# Sequence Swaps in a Nanobody against CyaY

The target was the iron-sulfur cluster assembly protein CyaY from Gammaproteobacteria.

Target sequence: MNNAEYIEIAEALYEVIEDTLDNWSEPNGVALDYENASGVLTIDCEDTNTQVIISRQQATHQIWVAAKSGGFHLVHDDKVWRCTKTDETLGELLSRTCTEQSSADVSFHHVDNVMDD

Starting nanobody, numbered sequentially from its first residue: QVQLVESGGGLVQAGGSLRLSCAASGFTFRVIMMHWYRQAPGKEREWVAAIEWDDDSTHYADSVKGRFTISRDNAKNTVYLQMNSLKPEDTAVYYCNVIARTGDGNVRAYWGQGTQVTVSA

Modelled complex:
């Protein structure tokens, strides 16, 4: 994968993550808010006043996730982003970390379905 | 809260060198990762370099690889960017981004105010 391909894939991923977060938001009960600052995507877990942070690791063509439980590197395996240490997909990892840091179950499994578009 | 102070910017001739610093201060925190970003006039902010605190892994954008070196001083919670063989296209405001674990066990992202680097032809 070259840098141009990585950027396209990572931008498409960020759009799906943000769309997932937008679709999760209720008008009066938003549990997760987010801000994207130059590829540093901060998810605010408002119920616990904690964050999950996603950033691009452009030099290694990876995605990095920082959460209360630790830091995780993910690589794209032609279908999904997969954690190098835990073997979780990005959808599974974000679901787990955001649920751990929220008062409700949170699902990001739609993130793993980018290829189905 | 964590505060970031960038310093070391200035005016330099092409082929010259500058060393940027980003010092993180505040109550009870551990740095996880530091990034340098830059924003040239009329352009979007772009990633330049990163250092991971756990294993000292360093990473560079292709445009700066071989010319820039990121390093750290754990005792001062400071990261440095040594910029050699500077080119006019390196002219930008350079921003520090820090991801840290705070005393309550949470992760937080912080941005500095930036330091101007100007490289004259």
């Amino acid at each position: 994968m070259n840098n141009a391909e990585y950027i396209e894939i990572a931008e498409a991923l960020y759009e799906v993550i943000e769309d997932t977060l937008d679709n999760w938001s209720e008008p009066n009960g938003v549990a997760l808010d987010y801000e994207n600052a130059s590829g540093v995507l901060t998810i605010d877990c408002e119920d616990t006043n904690t964050q999950v942070i996603i950033s691009r690791q452009q030099a290694t063509h990876q995605i990095w996730v920082a959460a209360k439980s630790g830091g995780f590197h993910l690589v794209h395996d032609d279908k999904v982003w997969r954690c190098t240490k835990t073997d979780e997909t990005l959808g599974e990892l974000l679901s787990r970390t955001c649920t751990e840091q929220s008062s409700a179950d949170v699902s990001f499994h739609h993130v793993d379905n980018v290829m189905d578009d | 809260q964590v505060q970031l102070v960038e310093s070391g910017g200035g005016l330099v001739q092409a082929g010259g060198s500058l060393r940027l610093s980003c010092a993180a201060s505040g109550f009870t925190f551990r740095v996880i990762m530091m990034h340098w970003y830059r924003q040239a006039p009329g352009k979007e902010r772009e990633w330049v370099a990163a250092i991971e605190w756990d294993d000292d892994s360093t990473h560079y954008a292709d445009s700066v690889k071989g010319r820039f070196t990121i390093s750290r001083d754990n005792a001062k919670n400071t990261v440095y960017l040594q910029m050699n063989s500077l080119k006019p296209e390196d002219t930008a405001v350079y921003y520090c981004n820090v991801i840290a674990r705070t005393g309550d066990g949470n992760v937080r992202a912080y941005w500095g105010q930036g330091t101007q680097v100007t490289v004259s032809a």

None of these binders was made or tested in the laboratory; the structures and the effects on binding are all computed predictions.

## Trial 1: Ile32Val/Arg101Ala/Val107Thr

The first trial combined a swap in CDR1, Ile32Val, with two in CDR3, Arg101Ala and Val107Thr. Together they were predicted to diminish binding greatly, and the starting design remained the working design. Binder Val32 still rested on the target's Trp64, as Ile32 had. Arg101, however, had hydrogen-bonded through its side chain to the backbone of the target's Ala67 and Lys68, and Ala101 made no lasting contact. Val107 had lain against the target's Ile53, Ala66 and Ala67, whereas Thr107 touched that area only loosely. Losing a charged, hydrogen-bonding side chain and an apolar one probably contributed, but the trial cannot divide the blame among the swaps.

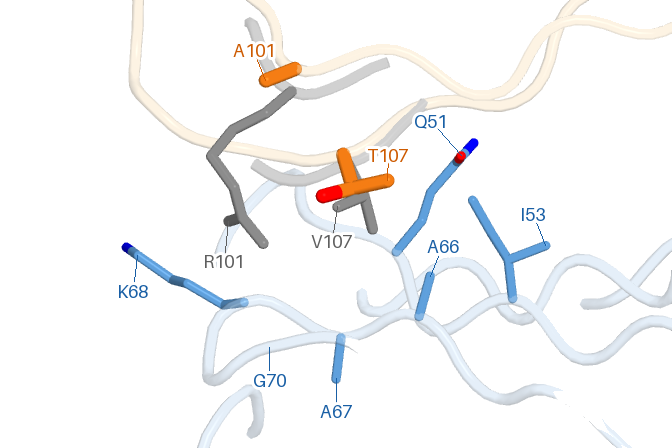
Close-up of Val107Thr and Arg101Ala, with the old side chains in gray, the new ones in orange and the target's residues, including Ile53, Ala66, Ala67 and Lys68, in blue. The close-ups each come from a single predicted structure, whose polar contacts are dashed; the description keeps to bonds found in a majority of the models.

## Trial 2: Asp55Ser

This trial replaced Asp55, in CDR2, with serine. The swap was predicted to be helpful, and it was carried forward into the working design. Neither the aspartate nor the serine made a lasting contact with the target, so the contacts do not explain the gain. The swap did remove a negative charge, and the target is rich in acidic residues; less long-range repulsion is a possible reason, though only an inference.

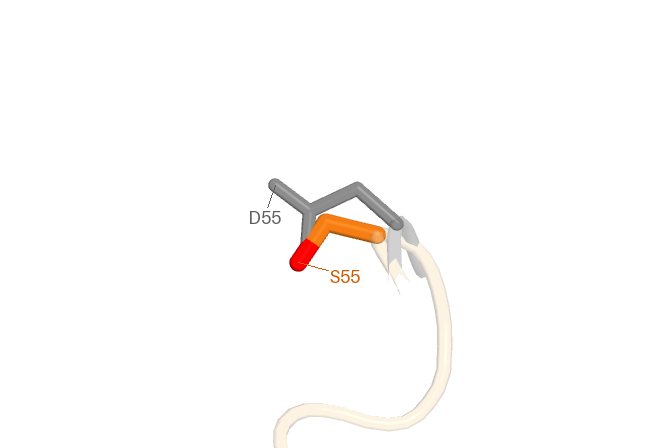
Close-up of Asp55Ser, where no target residue is close enough to be drawn.

## Trial 3: Thr28Asn

Here Thr28, in CDR1, became asparagine. The swap was predicted to be harmless, leaving binding about where it was, and the working design was not changed. Position 28 had no lasting contact with the target before or after. One small polar, uncharged side chain took the place of another away from the interface, which fits the flat result.

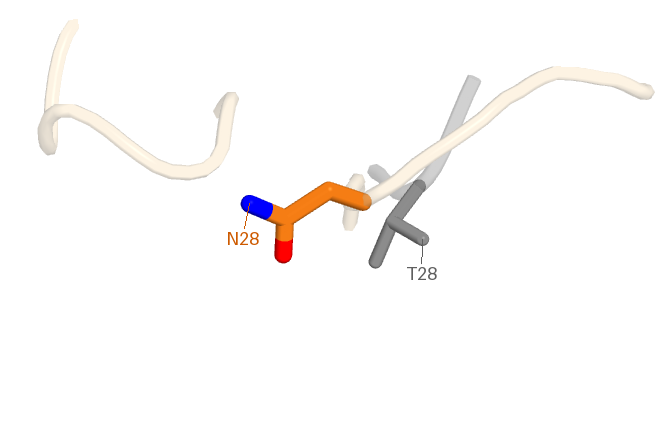
Close-up of Thr28Asn, where no target residue is close enough to be drawn.

## Trial 4: Gly103Ala

In CDR3, Gly103 was exchanged for alanine. Predicted binding was about the same, so the working design kept its glycine. Neither residue made a lasting contact with the target. The swap added only a methyl group, and the loop seems to have accommodated it without consequence for the modelled interface.

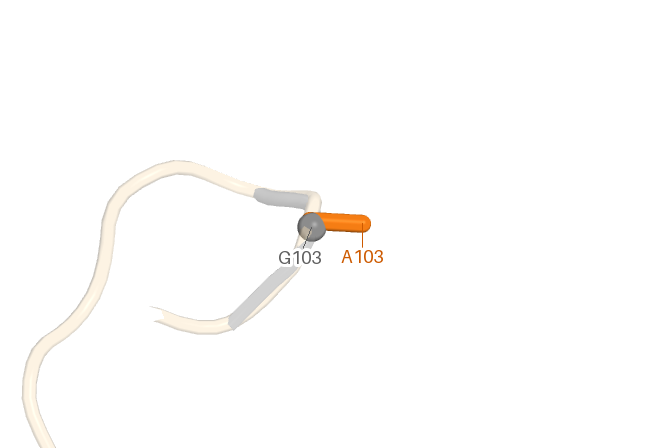
Close-up of Gly103Ala, where no target residue is close enough to be drawn.

## Trial 5: Ile99Leu

This swap exchanged Ile99, in CDR3, for leucine, its isomer. It was predicted to be very harmful, and isoleucine stayed in the working design. Both side chains lay against the target's Ile53 and Trp64, and the binder's Arg108 even gained contact with the target's Gln51. The listed contacts therefore do not account for the loss. Leucine has the same size and greasiness but branches at a different point, so a poorer fit of shape is a reasonable inference.

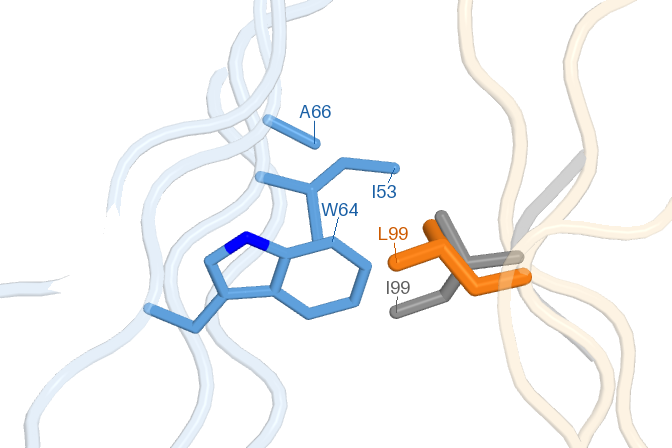
Close-up of Ile99Leu with the target's Ile53, Trp64 and Ala66.

## Trial 6: Met33Tyr

Met33, in CDR1, was replaced by tyrosine. Predicted binding stayed about the same, and the working design retained methionine. Either side chain could rest on the target's Trp64. Around it, the binder's His35 and Glu52 gained contact with Trp64 and its Trp47 with the target's Gln57, while the binder's Ile32 and Ile99 lost their contact with Trp64. These gains and losses may have roughly cancelled out.

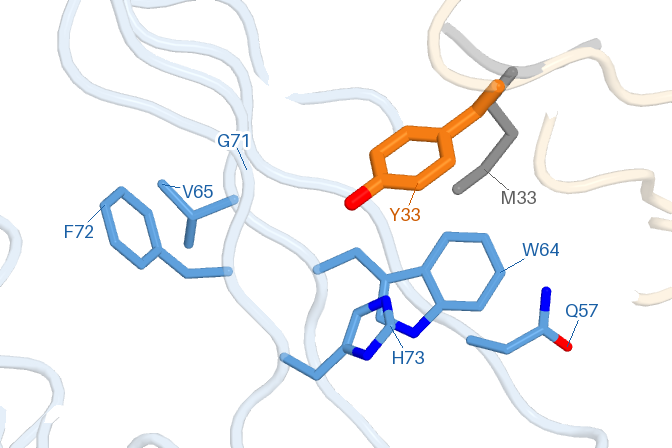
Close-up of Met33Tyr with target residues including Gln57, Trp64 and His73.

## Trial 7: Ala109Ser

Near the end of CDR3, Ala109 was changed to serine. The swap was predicted to be harmless and was not carried forward. Alanine had sat only loosely near the target's Val40, Thr42, Gln51 and Ile53, and serine did the same. The added hydroxyl is small and formed no listed hydrogen bond with the target, which is consistent with an unchanged prediction.

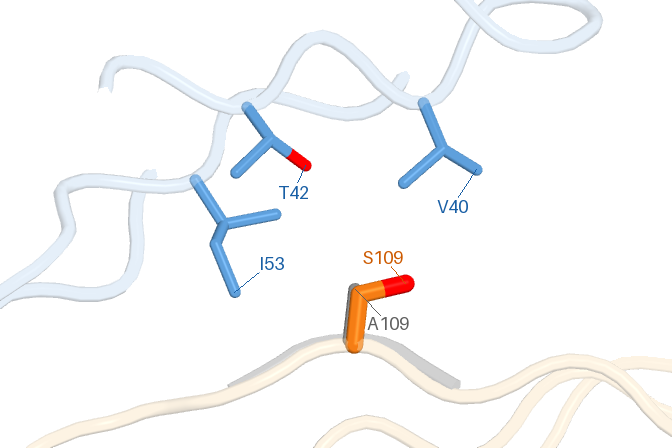
Close-up of Ala109Ser with the target's Val40, Thr42 and Ile53.

## Trial 8: Thr102Phe

This trial put phenylalanine in place of Thr102 in CDR3. It was predicted to boost binding, and Phe102 joined the working design. Neither side chain made a lasting contact with the target. Elsewhere in the loop, the binder's Asn106 gained side-chain hydrogen bonds to the backbone of the target's Asn49 and Gln51, and the binder's Arg108 gained one to Asn49 itself. The large aromatic ring may therefore have acted indirectly, by favoring a different arrangement of CDR3, but that remains an inference.

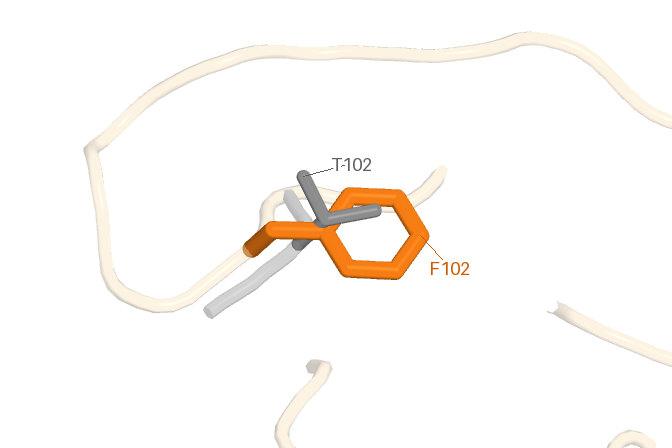
Close-up of Thr102Phe, where no target residue is close enough to be drawn.

## Trial 9: Ile32Leu

In CDR1, Ile32 was swapped for leucine. The prediction hardly moved, and the working design kept isoleucine. Both residues rested on the target's Trp64. At this position the two apolar side chains, equal in size, appear interchangeable.

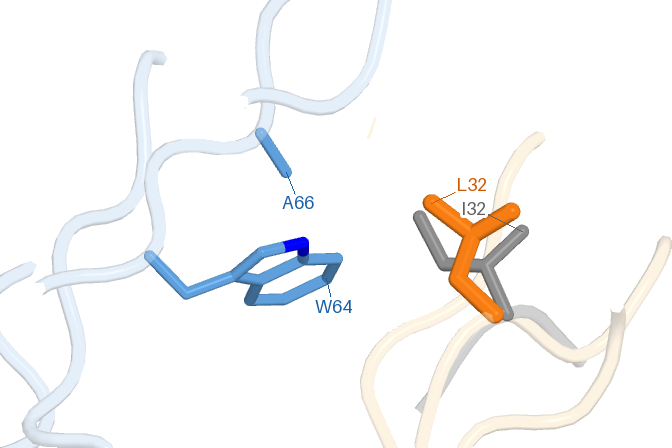
Close-up of Ile32Leu with the target's Trp64 and Ala66.

## Trial 10: Met34Val/His35Tyr/Ala100Val

Two neighboring CDR1 swaps, Met34Val and His35Tyr, were tried with Ala100Val in CDR3. The combination was predicted to be helpful, and all its swaps entered the working design. Positions 34 and 100 made no lasting contact with the target before or after. His35 had come only loosely near the target's Ser55 and Arg56; Tyr35 lay against Ser55 and hydrogen-bonded to Ser55 and Gln57. The binder's Tyr37 also gained contact with the target's Val40. Tyrosine's aromatic ring and hydroxyl suit a polar patch like this one, but the swaps were not tested apart, so the credit stays shared.

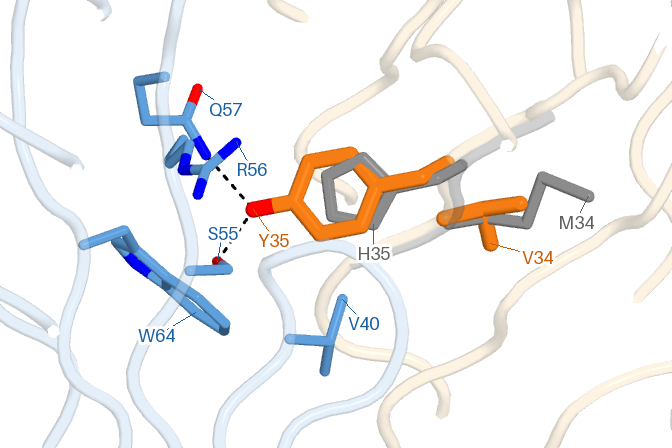
Close-up of His35Tyr and Met34Val with target residues including Val40, Ser55, Gln57 and Trp64.

## Trial 11: Asn106Asp

Asn106, in CDR3, became aspartate. Predicted binding was about the same, and asparagine was retained. The asparagine side chain had hydrogen-bonded to the backbone of the target's Asn49 and Gln51 while lying against Thr50. Aspartate kept the contact with Thr50 and the bond to Gln51 but lost the one to Asn49. That bond seems to have counted for little in the prediction.

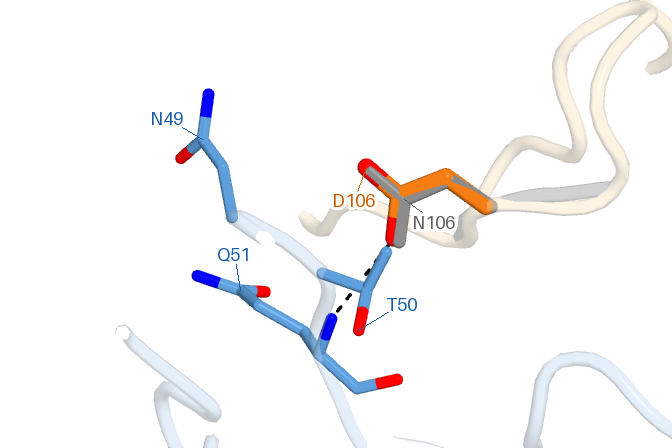
Close-up of Asn106Asp with the target's Asn49, Thr50 and Gln51.

## Trial 12: Asn106Ala

The same CDR3 position was then given alanine. This swap, too, was predicted to be harmless, and Asn106 stayed. Alanine lost the hydrogen bonds to the backbone of the target's Asn49 and Gln51, leaving only loose proximity to Thr50 and Lys68. The asparagine side chain thus appears dispensable, which also makes its new bonds in the Thr102Phe trial a doubtful explanation for that gain.

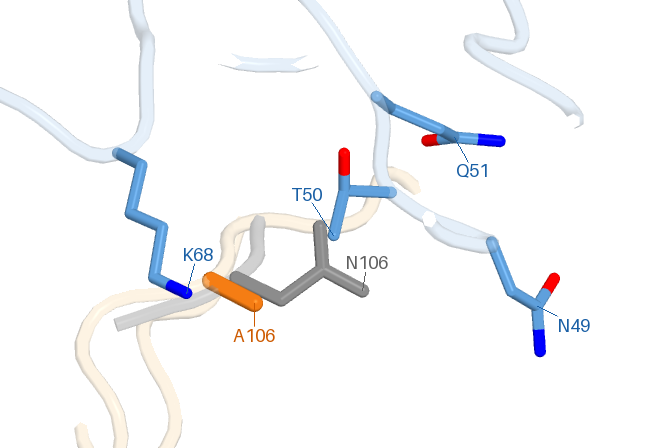
Close-up of Asn106Ala with the target's Asn49, Thr50, Gln51 and Lys68.

## Trial 13: Arg101Lys

Arg101, in CDR3, was replaced by lysine. The outcome was predicted to be neutral, and arginine remained. Both side chains hydrogen-bonded to the backbone of the target's Ala67 and Lys68. Lysine preserves the positive charge and the ability to form these bonds, a likely reason that it could stand in for arginine.

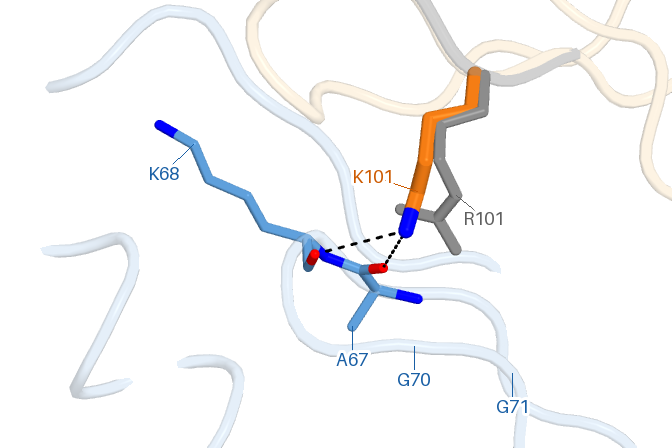
Close-up of Arg101Lys with the target's Ala67, Lys68, Gly70 and Gly71.

## Trial 14: Val107Gln

In CDR3, Val107 was exchanged for glutamine. This was predicted to diminish binding plainly, and valine was kept. Valine had lain against the target's Ile53 and Ala66. Glutamine kept Ala66, added contact with Ala67 and hydrogen-bonded to that residue's backbone, but lost Ile53. The new bond evidently did not compensate in the prediction, perhaps because a polar side chain suits this apolar patch poorly.

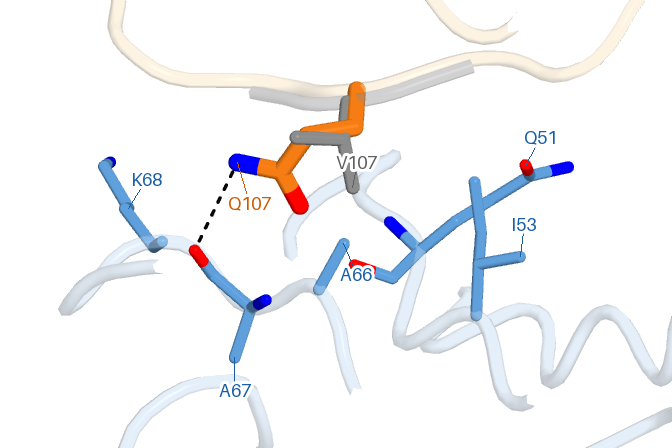
Close-up of Val107Gln with target residues including Ile53, Ala66 and Ala67.

## Trial 15: Asn97Tyr/Asn106Gln/Val107Thr

This trial joined three CDR3 swaps: Asn97Tyr, Asn106Gln and Val107Thr. The set was predicted to be very harmful, and none of it was carried forward. Before the change, Asn97 sat loosely near the target's Val40, Asn106 bonded to the backbone of Asn49 and Gln51, and Val107 lay against Ile53 and Ala66. The variant's placement on the target could not be predicted reliably, so its new contacts cannot be read. Losing the apolar valine may have contributed, but no single swap can be held responsible.

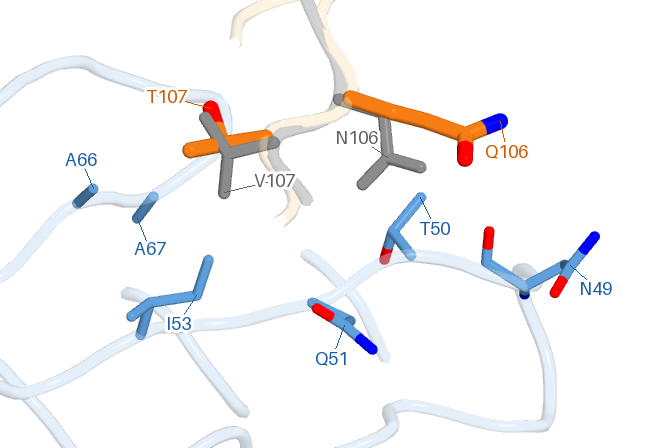
Close-up of Val107Thr and Asn106Gln, with the variant laid onto the earlier design's pose beside target residues including Asn49, Gln51, Ile53 and Ala66.

## Trial 16: Ile32Asp/Arg101Asn/Arg108Gly

A CDR1 swap, Ile32Asp, was combined with Arg101Asn and Arg108Gly in CDR3. Together they were predicted to be plainly harmful, and the working design stood. Asp32 still lay against the target's Trp64, but Asn101 lost the bonds to the backbone of Ala67 and Lys68. Arg108 had bonded to Asn49 and rested on Gln51; Gly108 kept only loose proximity to Gln51 and Ile53. New contacts from the binder's Val107, Ala109 and Trp111 did not make up the difference. The loss of two positive charges facing an acidic target may have mattered, though the swaps were not separated.

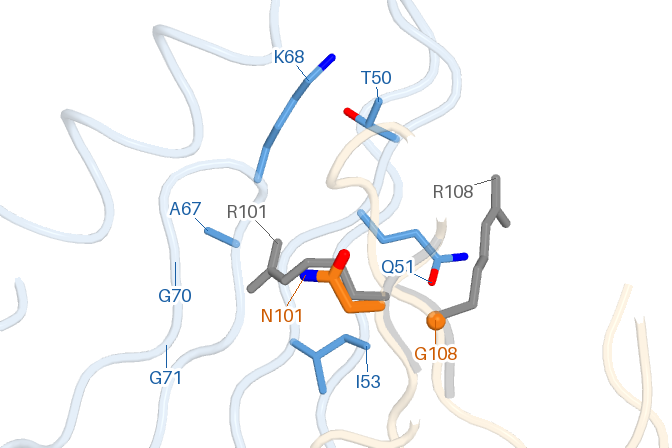
Close-up of Arg108Gly and Arg101Asn with target residues including Gln51, Ile53, Ala67 and Lys68.

## The Resulting Design

The best design overall was the one reached with Met34Val/His35Tyr/Ala100Val, which also carried Asp55Ser and Thr102Phe. Its predicted binding was far better than that of the starting nanobody.

Final sequence: QVQLVESGGGLVQAGGSLRLSCAASGFTFRVIMVYWYRQAPGKEREWVAAIEWDSDSTHYADSVKGRFTISRDNAKNTVYLQMNSLKPEDTAVYYCNVIVRFGDGNVRAYWGQGTQVTVSA

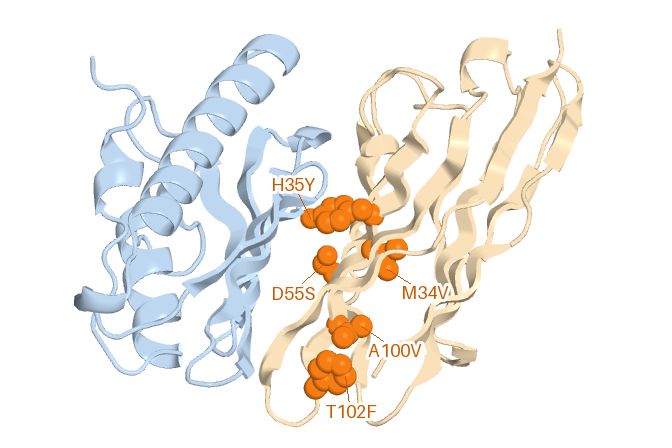
The whole final complex, with the target in pale blue, the binder in pale orange and the side chains that differ from the start shown as orange spheres.

## What CyaY Wants from a Binder

The predictions favor an apolar core facing the target's Ile53, Trp64 and Ala66. Binder position 99 should stay isoleucine, since even leucine was costly. Position 107 favors valine: glutamine was harmful alone, and threonine appeared only in losing combinations. Position 32 accepts isoleucine or leucine, while position 33 accepts methionine or tyrosine against Trp64.

Around this core, position 101 favors a long, positively charged side chain that can reach the backbone of the target's Ala67 and Lys68. Arginine and lysine served equally; alanine and asparagine occurred only in losing combinations. Arg108 is worth keeping for its contacts with Asn49 and Gln51, though its removal was never tested alone. Tyr35 is a promising partner for Ser55 and Gln57, with its credit still shared. Asn106 can be varied to aspartate or alanine, so its hydrogen bonds deserve less weight than their appearance suggests.

Positions without direct contact also matter: Ser55 and Phe102 in the binder each helped alone. What to avoid, on these predictions, is polarity at position 107, reshaping the side chain at position 99, and giving up the positive charge at position 101, with the last caution resting on combined swaps.